The surface covered by this antibody Fv ran along a helical stretch of the target, the stress responsive A/B barrel domain from Bauldia, and spread onto a neighbouring strand and a loop near the amino terminus. It mixed hydrophobic side chains with acidic residues and exposed backbone. Every structure and binding effect described here was predicted by computer, not measured.

Target sequence: MHTHTVFFWLKDDVDESGSEAFWKGLDLLTREPHVRDRRIGKPAATSRDVVDSTYACAIVLRFDDLSDHDAYQVSDEHQAFLDACLGMISRVQVYDVAETD

Starting binder: VH: EVQLVESGGGLVQPGGSLRLSCAASGFTLSNYVMSWVRQAPGKGLEWVSLIAPAGYTSYADSVKGRFIISRDNSKNTLYLQMNSLRAEDTAVYYCARFSVRYGMAVWGQGTTVTVSS VL: DIQLTQSPSFLSASVGDRVTITCRASQGIGSLLAWYQQKPGKAPKLLIYGASSLASGVPSRFSGSGSGTEFKLTISSLQPEDFATYYCQQNNLLSPLTFGQGTRLEIK

Residues were numbered sequentially along each chain, without an antibody numbering scheme. At the outset, heavy-chain CDR-H2 lay over target Asp13, Ala84, Gly87 and Met88, while CDR-H3 followed target Val74 through Leu86. Light-chain CDR-L3 met target Lys11, Leu86, Gly87 and Ile89. Each mutant was built from, and compared with, the best design so far, called the parent sequence.

The first mutant had tyrosine in place of heavy-chain Pro53, which rested against target Ala84. The prediction was for greatly reduced binding. No reliable pose emerged, perhaps because the aromatic ring was too bulky for this close approach to the helix.

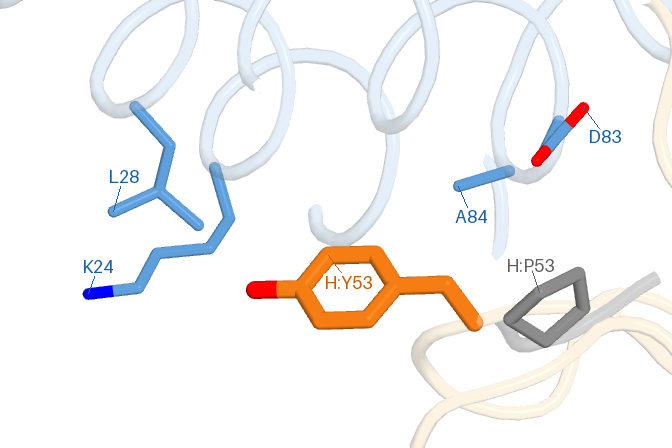
Tyrosine in place of heavy-chain Pro53 near target Asp83 and Ala84, with the old side chain gray, the new one orange and target residues blue. Only one of the repeated predictions is pictured each time, with dashes for its possible hydrogen bonds; the text counts only contacts that most of the models share.

Next came threonine in place of heavy-chain Ala52, which only grazed target Asp83 and Ala84. Predicted affinity went up, and this mutant became the parent sequence. Threonine packed against Ala84 and hydrogen-bonded to its backbone, suggesting that a small side chain with a hydroxyl suited the spot. Heavy-chain Ala54 also reached Ala84, and heavy-chain Tyr56 gained packing against target Asp13 and Val14 while losing a hydrogen bond to the Gly87 backbone. Heavy-chain Arg101 stopped packing against target Val74.

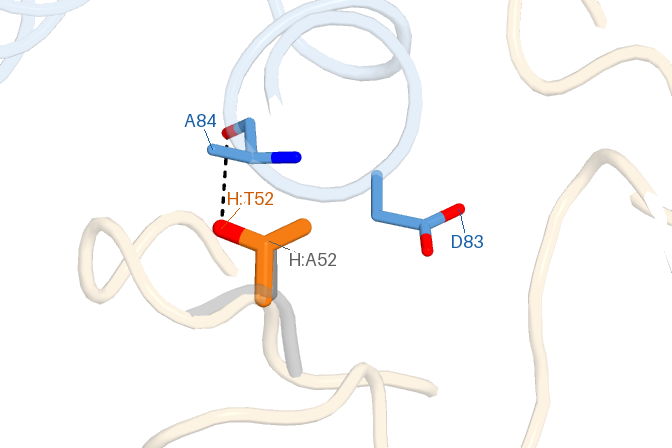
Threonine in place of heavy-chain Ala52, beside target Asp83 and Ala84.

Two heavy-chain edits followed: tryptophan in place of Tyr56 and alanine in place of Val100. The tyrosine hydrogen-bonded to target Asp13 and lay against Asp13, Val14, Gly87 and Met88. The valine touched target Leu82 and Leu86 and bonded through its backbone to Asp83. Set against the parent sequence, computed affinity came out far behind. The complex could not be placed with confidence, and either the larger ring or the shortened hydrophobic side chain could have been responsible.

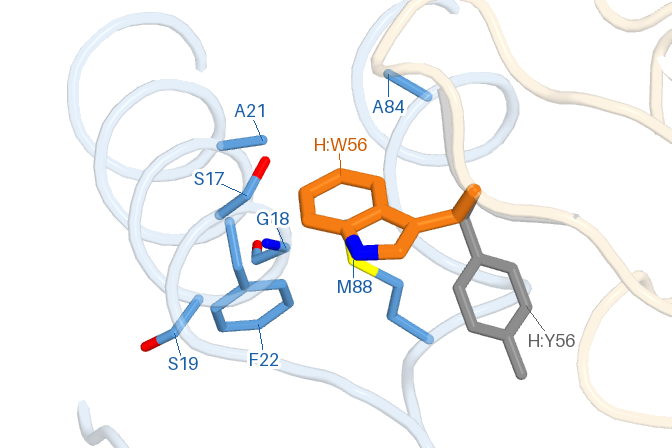
Tryptophan in place of heavy-chain Tyr56, overlaid on the parent pose near target Phe22, Ala84 and Met88.

Another mutant combined histidine in place of heavy-chain Ser99, which scarcely reached target Asp83, with isoleucine in place of light-chain Leu94, which contacted target Leu86 and Ile89. Together they badly undermined the modelled interaction. The binder shifted, bringing histidine against target Gln79 and isoleucine against Val92. New contacts formed along the helix, but apparently did not repay the loss of heavy-chain Thr52's hold on target Ala84 and heavy-chain Val33's on Asp83.

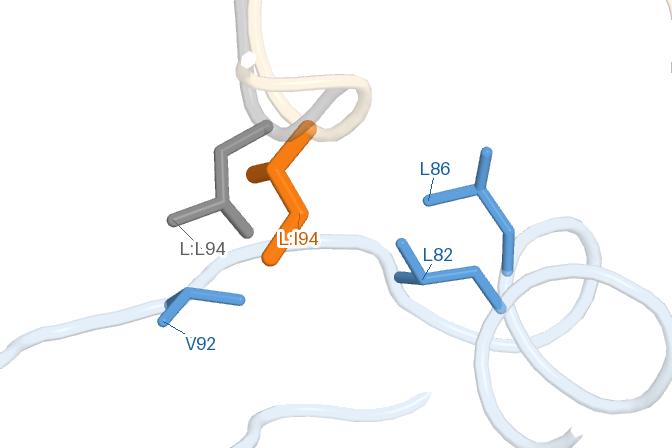
Isoleucine in place of light-chain Leu94 near target Leu82, Leu86 and Val92, with the parent overlaid on the new pose.

Serine in place of heavy-chain Thr52, the partner of target Ala84, was examined with tryptophan in place of light-chain Leu94, the neighbour of target Leu86 and Ile89. The predicted call was much weaker binding, without a dependable pose. Serine kept the hydroxyl but lacked a methyl group, while tryptophan added considerable bulk; their effects could not be separated.

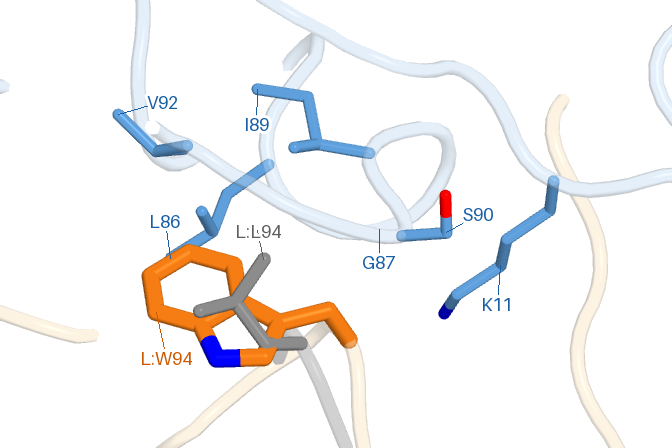
Tryptophan in place of light-chain Leu94, overlaid on the parent pose near target Leu86, Ile89 and Val92.

Isoleucine was then put in place of both heavy-chain Tyr56, which spanned target Asp13 and Met88, and heavy-chain Val100, which sat on target Leu82 and Leu86. Expected affinity went sharply down, and the pose was uncertain. Both sites remained hydrophobic, so that property alone seemed insufficient at one or both.

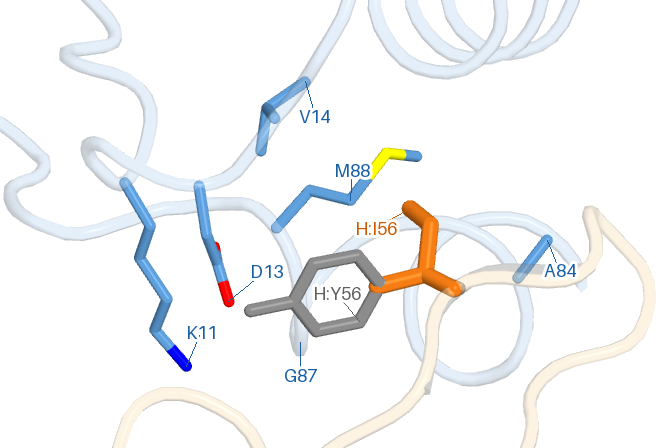
Isoleucine in place of heavy-chain Tyr56, overlaid on the parent pose near target Asp13, Val14 and Met88.

A single edit, leucine in place of heavy-chain Tyr56, changed the residue that bonded to target Asp13 and covered Gly87 and Met88. Its predicted affinity fell well short of the parent sequence. No convincing pose was found. Leucine had neither the flat ring nor the hydroxyl, so it probably could not bridge the target's loop and helix as tyrosine did.

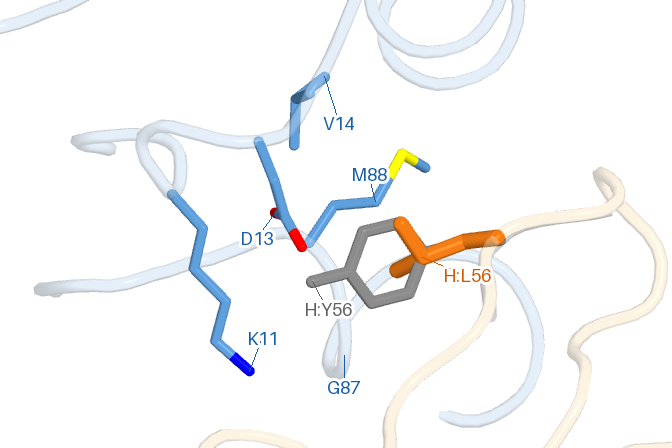
Leucine in place of heavy-chain Tyr56, overlaid on the parent pose near target Asp13, Gly87 and Met88.

The next mutant carried valine in place of heavy-chain Pro53, beside target Ala84, and phenylalanine in place of heavy-chain Tyr56, the hydrogen-bond partner of target Asp13. With these edits the modelled interaction was severely weakened and its geometry unresolved. Phenylalanine removed only the hydroxyl, which hinted that the bond mattered, but replacing proline could also have disturbed the loop.

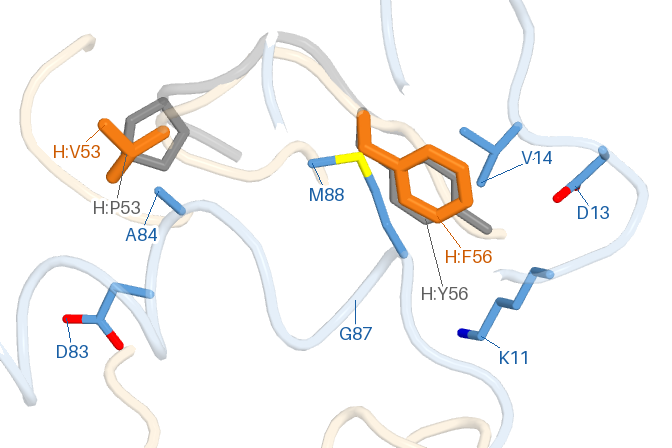
Valine in place of heavy-chain Pro53 and phenylalanine in place of heavy-chain Tyr56, near target Asp13, Ala84 and Met88.

Proline in place of heavy-chain Tyr56 came with methionine in place of heavy-chain Val100, altering the contacts at target Asp13 and Met88 and at Leu82 and Leu86. Binding was predicted to drop steeply, and no firm pose resulted. Proline could not reproduce tyrosine's reach and restricted the backbone, a plausible cost whatever methionine did.

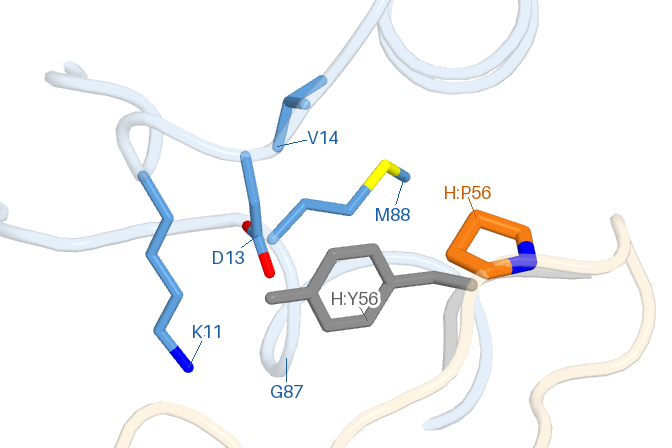
Proline in place of heavy-chain Tyr56, overlaid on the parent pose near target Asp13, Val14 and Met88.

Within heavy-chain CDR-H2, aspartate in place of Thr52, which bonded to target Ala84, joined methionine in place of Tyr56, which bonded to target Asp13. The affinity forecast pointed far downward, with no trustworthy pose. Neither side chain would normally donate a hydrogen bond, and aspartate may also have been repelled by target Asp83.

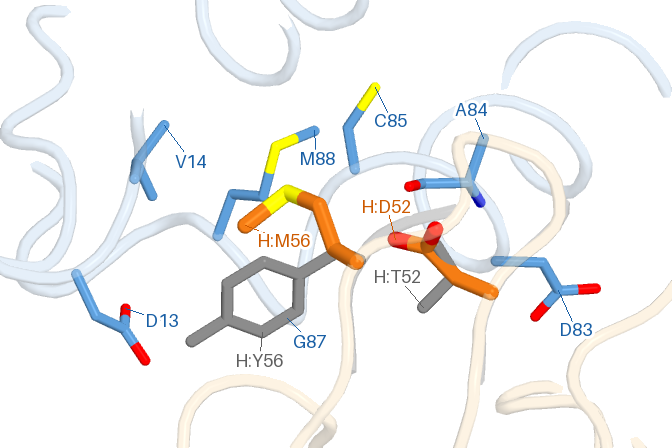
Aspartate in place of heavy-chain Thr52 and methionine in place of heavy-chain Tyr56, overlaid on the parent pose near target Asp13, Asp83 and Ala84.

Asparagine in place of heavy-chain Tyr56, which reached target Asp13 and Met88, was paired with valine in place of light-chain Leu94, which met target Leu86 and Ile89. This mutant trailed the parent sequence widely in computed affinity. Its placement was unreliable, possibly because the shorter side chains fell short of their partners.

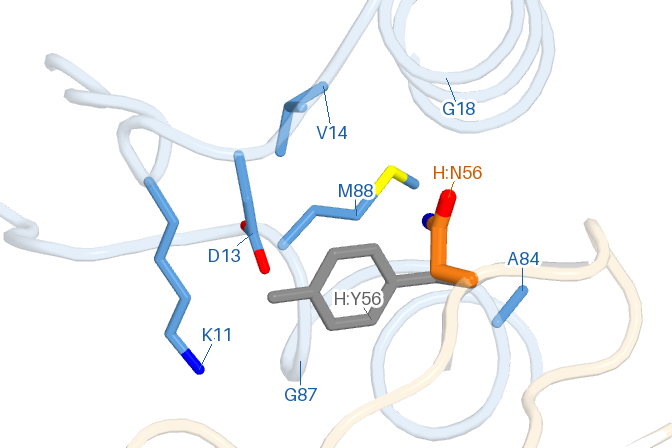
Asparagine in place of heavy-chain Tyr56, overlaid on the parent pose near target Asp13, Val14 and Met88.

Isoleucine in place of heavy-chain Thr52 changed only the residue that packed against target Ala84 and bonded to its backbone. The edit undermined the predicted interaction. Isoleucine touched target Gly87 instead, and heavy-chain Tyr56 formed new hydrogen bonds to target Asp15 and Gly18. Heavy-chain Pro53 and Ala54 left Ala84, and heavy-chain Val33 left Asp83. A larger side chain without the hydroxyl seemed to unseat the loop from the helix.

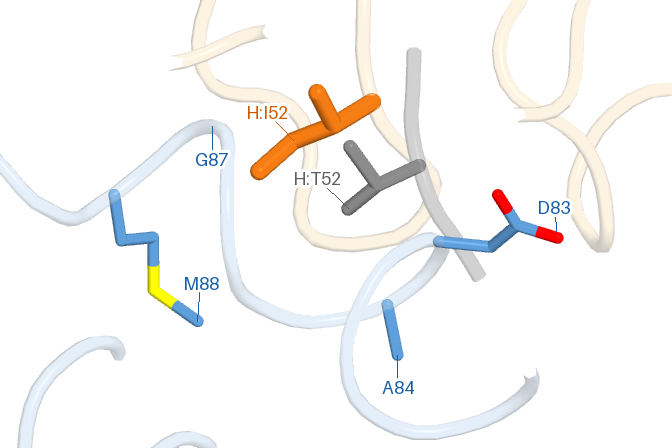
Isoleucine in place of heavy-chain Thr52, near target Ala84, Gly87 and Met88.

Threonine in place of heavy-chain Tyr56, the contact for target Asp13, was examined alongside arginine in place of heavy-chain Val100, the contact for target Leu82 and Leu86. The prediction was a large loss of binding, with the pose left in doubt. Threonine's hydroxyl may have been too close to the backbone to reach Asp13, and arginine brought charge to a hydrophobic patch.

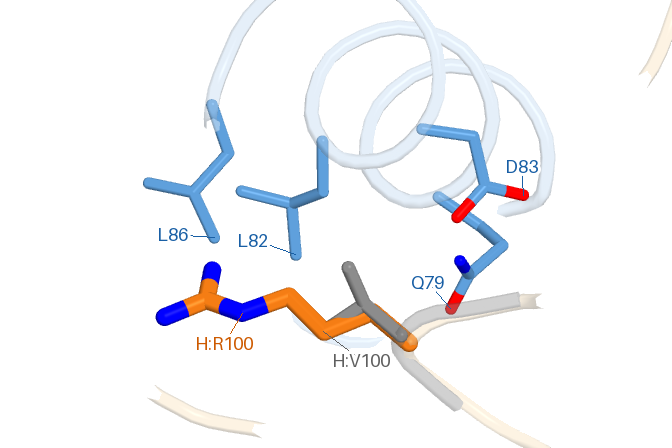
Arginine in place of heavy-chain Val100, overlaid on the parent pose near target Leu82, Asp83 and Leu86.

Glutamate in place of heavy-chain Tyr56, next to target Asp13, accompanied tyrosine in place of light-chain Leu93, which touched target Leu86 and bonded through its backbone to Lys11. Modelled affinity plunged, and no credible pose remained. Repulsion between glutamate and Asp13 was one possible cause, although the light-chain edit could have contributed.

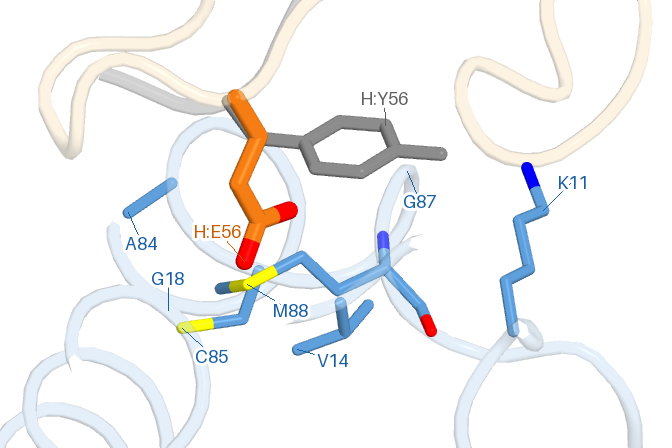
Glutamate in place of heavy-chain Tyr56, overlaid on the parent pose near target Lys11, Val14 and Met88.

Another pair comprised lysine in place of heavy-chain Arg101 and serine in place of light-chain Leu93, which covered target Leu86. The arginine bonded to the backbone of target Val74 and Ser75, formed a salt bridge with Asp76, and both packed against and bonded to Gln79. Predicted affinity came out far below that of the parent sequence, without a secure pose. Lysine offered fewer hydrogen-bonding options and serine less hydrophobic surface, but neither effect was isolated.

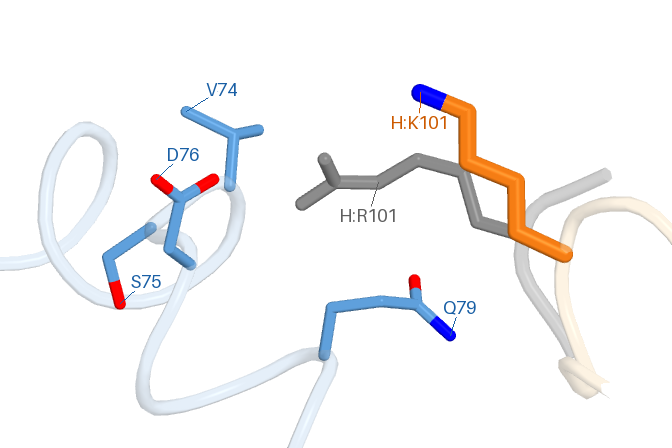
Lysine in place of heavy-chain Arg101, near target Val74, Ser75, Asp76 and Gln79.

Leucine in place of heavy-chain Tyr56, the link to target Asp13, returned with threonine in place of heavy-chain Ser99, at the fringe of target Asp83. The computed interaction was greatly weakened, and the pose was undetermined. The leucine edit had done this alone, so the result showed only that threonine did not rescue it.

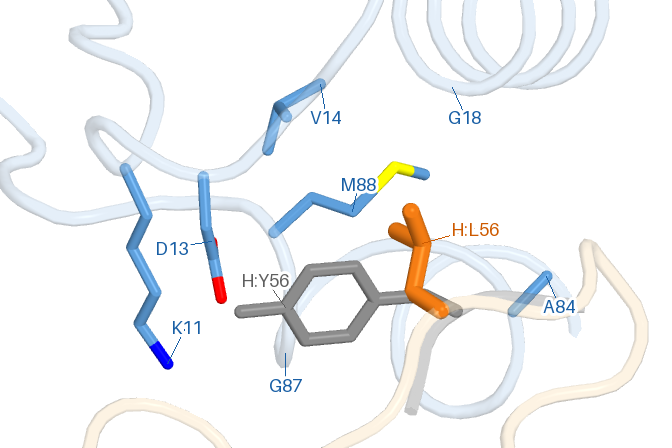
Leucine in place of heavy-chain Tyr56, overlaid on the parent pose near target Asp13, Gly87 and Met88.

Leucine in place of heavy-chain Pro53, against target Ala84, was tried with lysine in place of heavy-chain Arg101, whose polar contacts ran from target Val74 to Gln79. The predicted call was essentially unchanged binding, and the parent sequence was retained. Leucine packed against both Asp83 and Ala84, while lysine kept only the packing against Gln79. Either arginine's bonds were dispensable or leucine offset their loss. This cast more suspicion on serine at light-chain position 93 in the earlier lysine mutant.

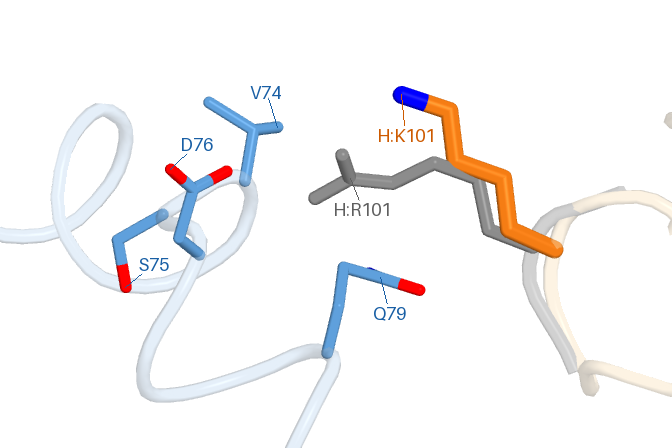
Lysine in place of heavy-chain Arg101, beside target Val74, Asp76 and Gln79.

Alanine in place of heavy-chain Val33, a CDR-H1 residue resting on target Asp83, was combined with methionine in place of light-chain Leu94, which touched target Leu86 and Ile89. Predicted affinity rose markedly, and both edits were kept. Alanine hardly reached Asp83. Methionine retained leucine's partners, extended to Arg91 and Val92 on the target's strand, and formed a backbone hydrogen bond to Lys11. Heavy-chain Arg101 regained packing against target Val74 but lost its salt bridge to Asp76. Methionine's flexible reach was a plausible explanation, though alanine might also have eased crowding.

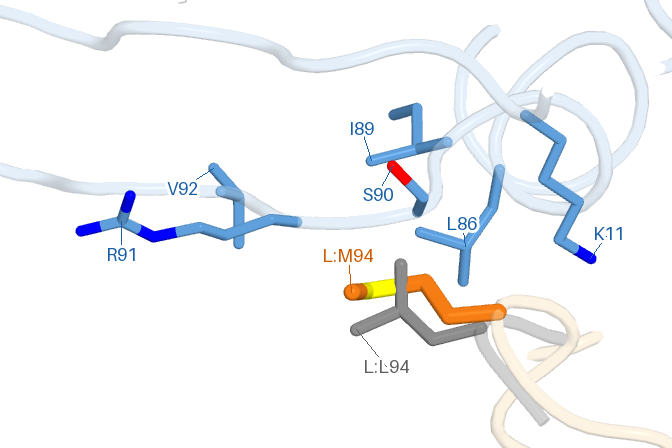
Methionine in place of light-chain Leu94, near target Lys11, Leu86, Ile89, Arg91 and Val92.

That mutant was the best design overall, with a confidently modelled interface and far better predicted binding than the start. It carried heavy-chain Ala33 and Thr52 and light-chain Met94.

Final binder: VH: EVQLVESGGGLVQPGGSLRLSCAASGFTLSNYAMSWVRQAPGKGLEWVSLITPAGYTSYADSVKGRFIISRDNSKNTLYLQMNSLRAEDTAVYYCARFSVRYGMAVWGQGTTVTVSS VL: DIQLTQSPSFLSASVGDRVTITCRASQGIGSLLAWYQQKPGKAPKLLIYGASSLASGVPSRFSGSGSGTEFKLTISSLQPEDFATYYCQQNNLMSPLTFGQGTRLEIK

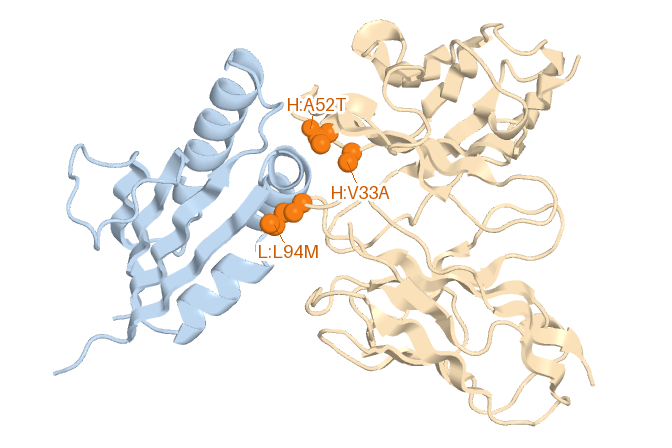
The whole final complex, with the target pale blue, the binder pale orange and the side chains changed from the start shown as orange spheres.

The predictions favored a binder that gripped the target's helix while reaching both the loop and the strand. At heavy-chain position 52, they preferred threonine, small and able to bond to the target Ala84 backbone, over alanine or isoleucine. At heavy-chain position 56, they favored tyrosine, with its ring against target Val14, Gly87 and Met88 and its hydrogen bond to Asp13. Every mutant lacking it fared far worse, although only leucine was tested alone.

Around target Leu86, the predictions favored aliphatic side chains: heavy-chain Val100, light-chain Leu93 and a long, flexible light-chain Met94 reaching the strand, accompanied by a small heavy-chain Ala33. These preferences all rested on paired edits. Heavy-chain Arg101 covered target Val74 and Gln79, but its salt bridge appeared unnecessary. The changes to avoid, on these predictions, were tyrosine at heavy-chain position 53, removal of heavy-chain Tyr56, and edits that drew CDR-H2 away from target Ala84.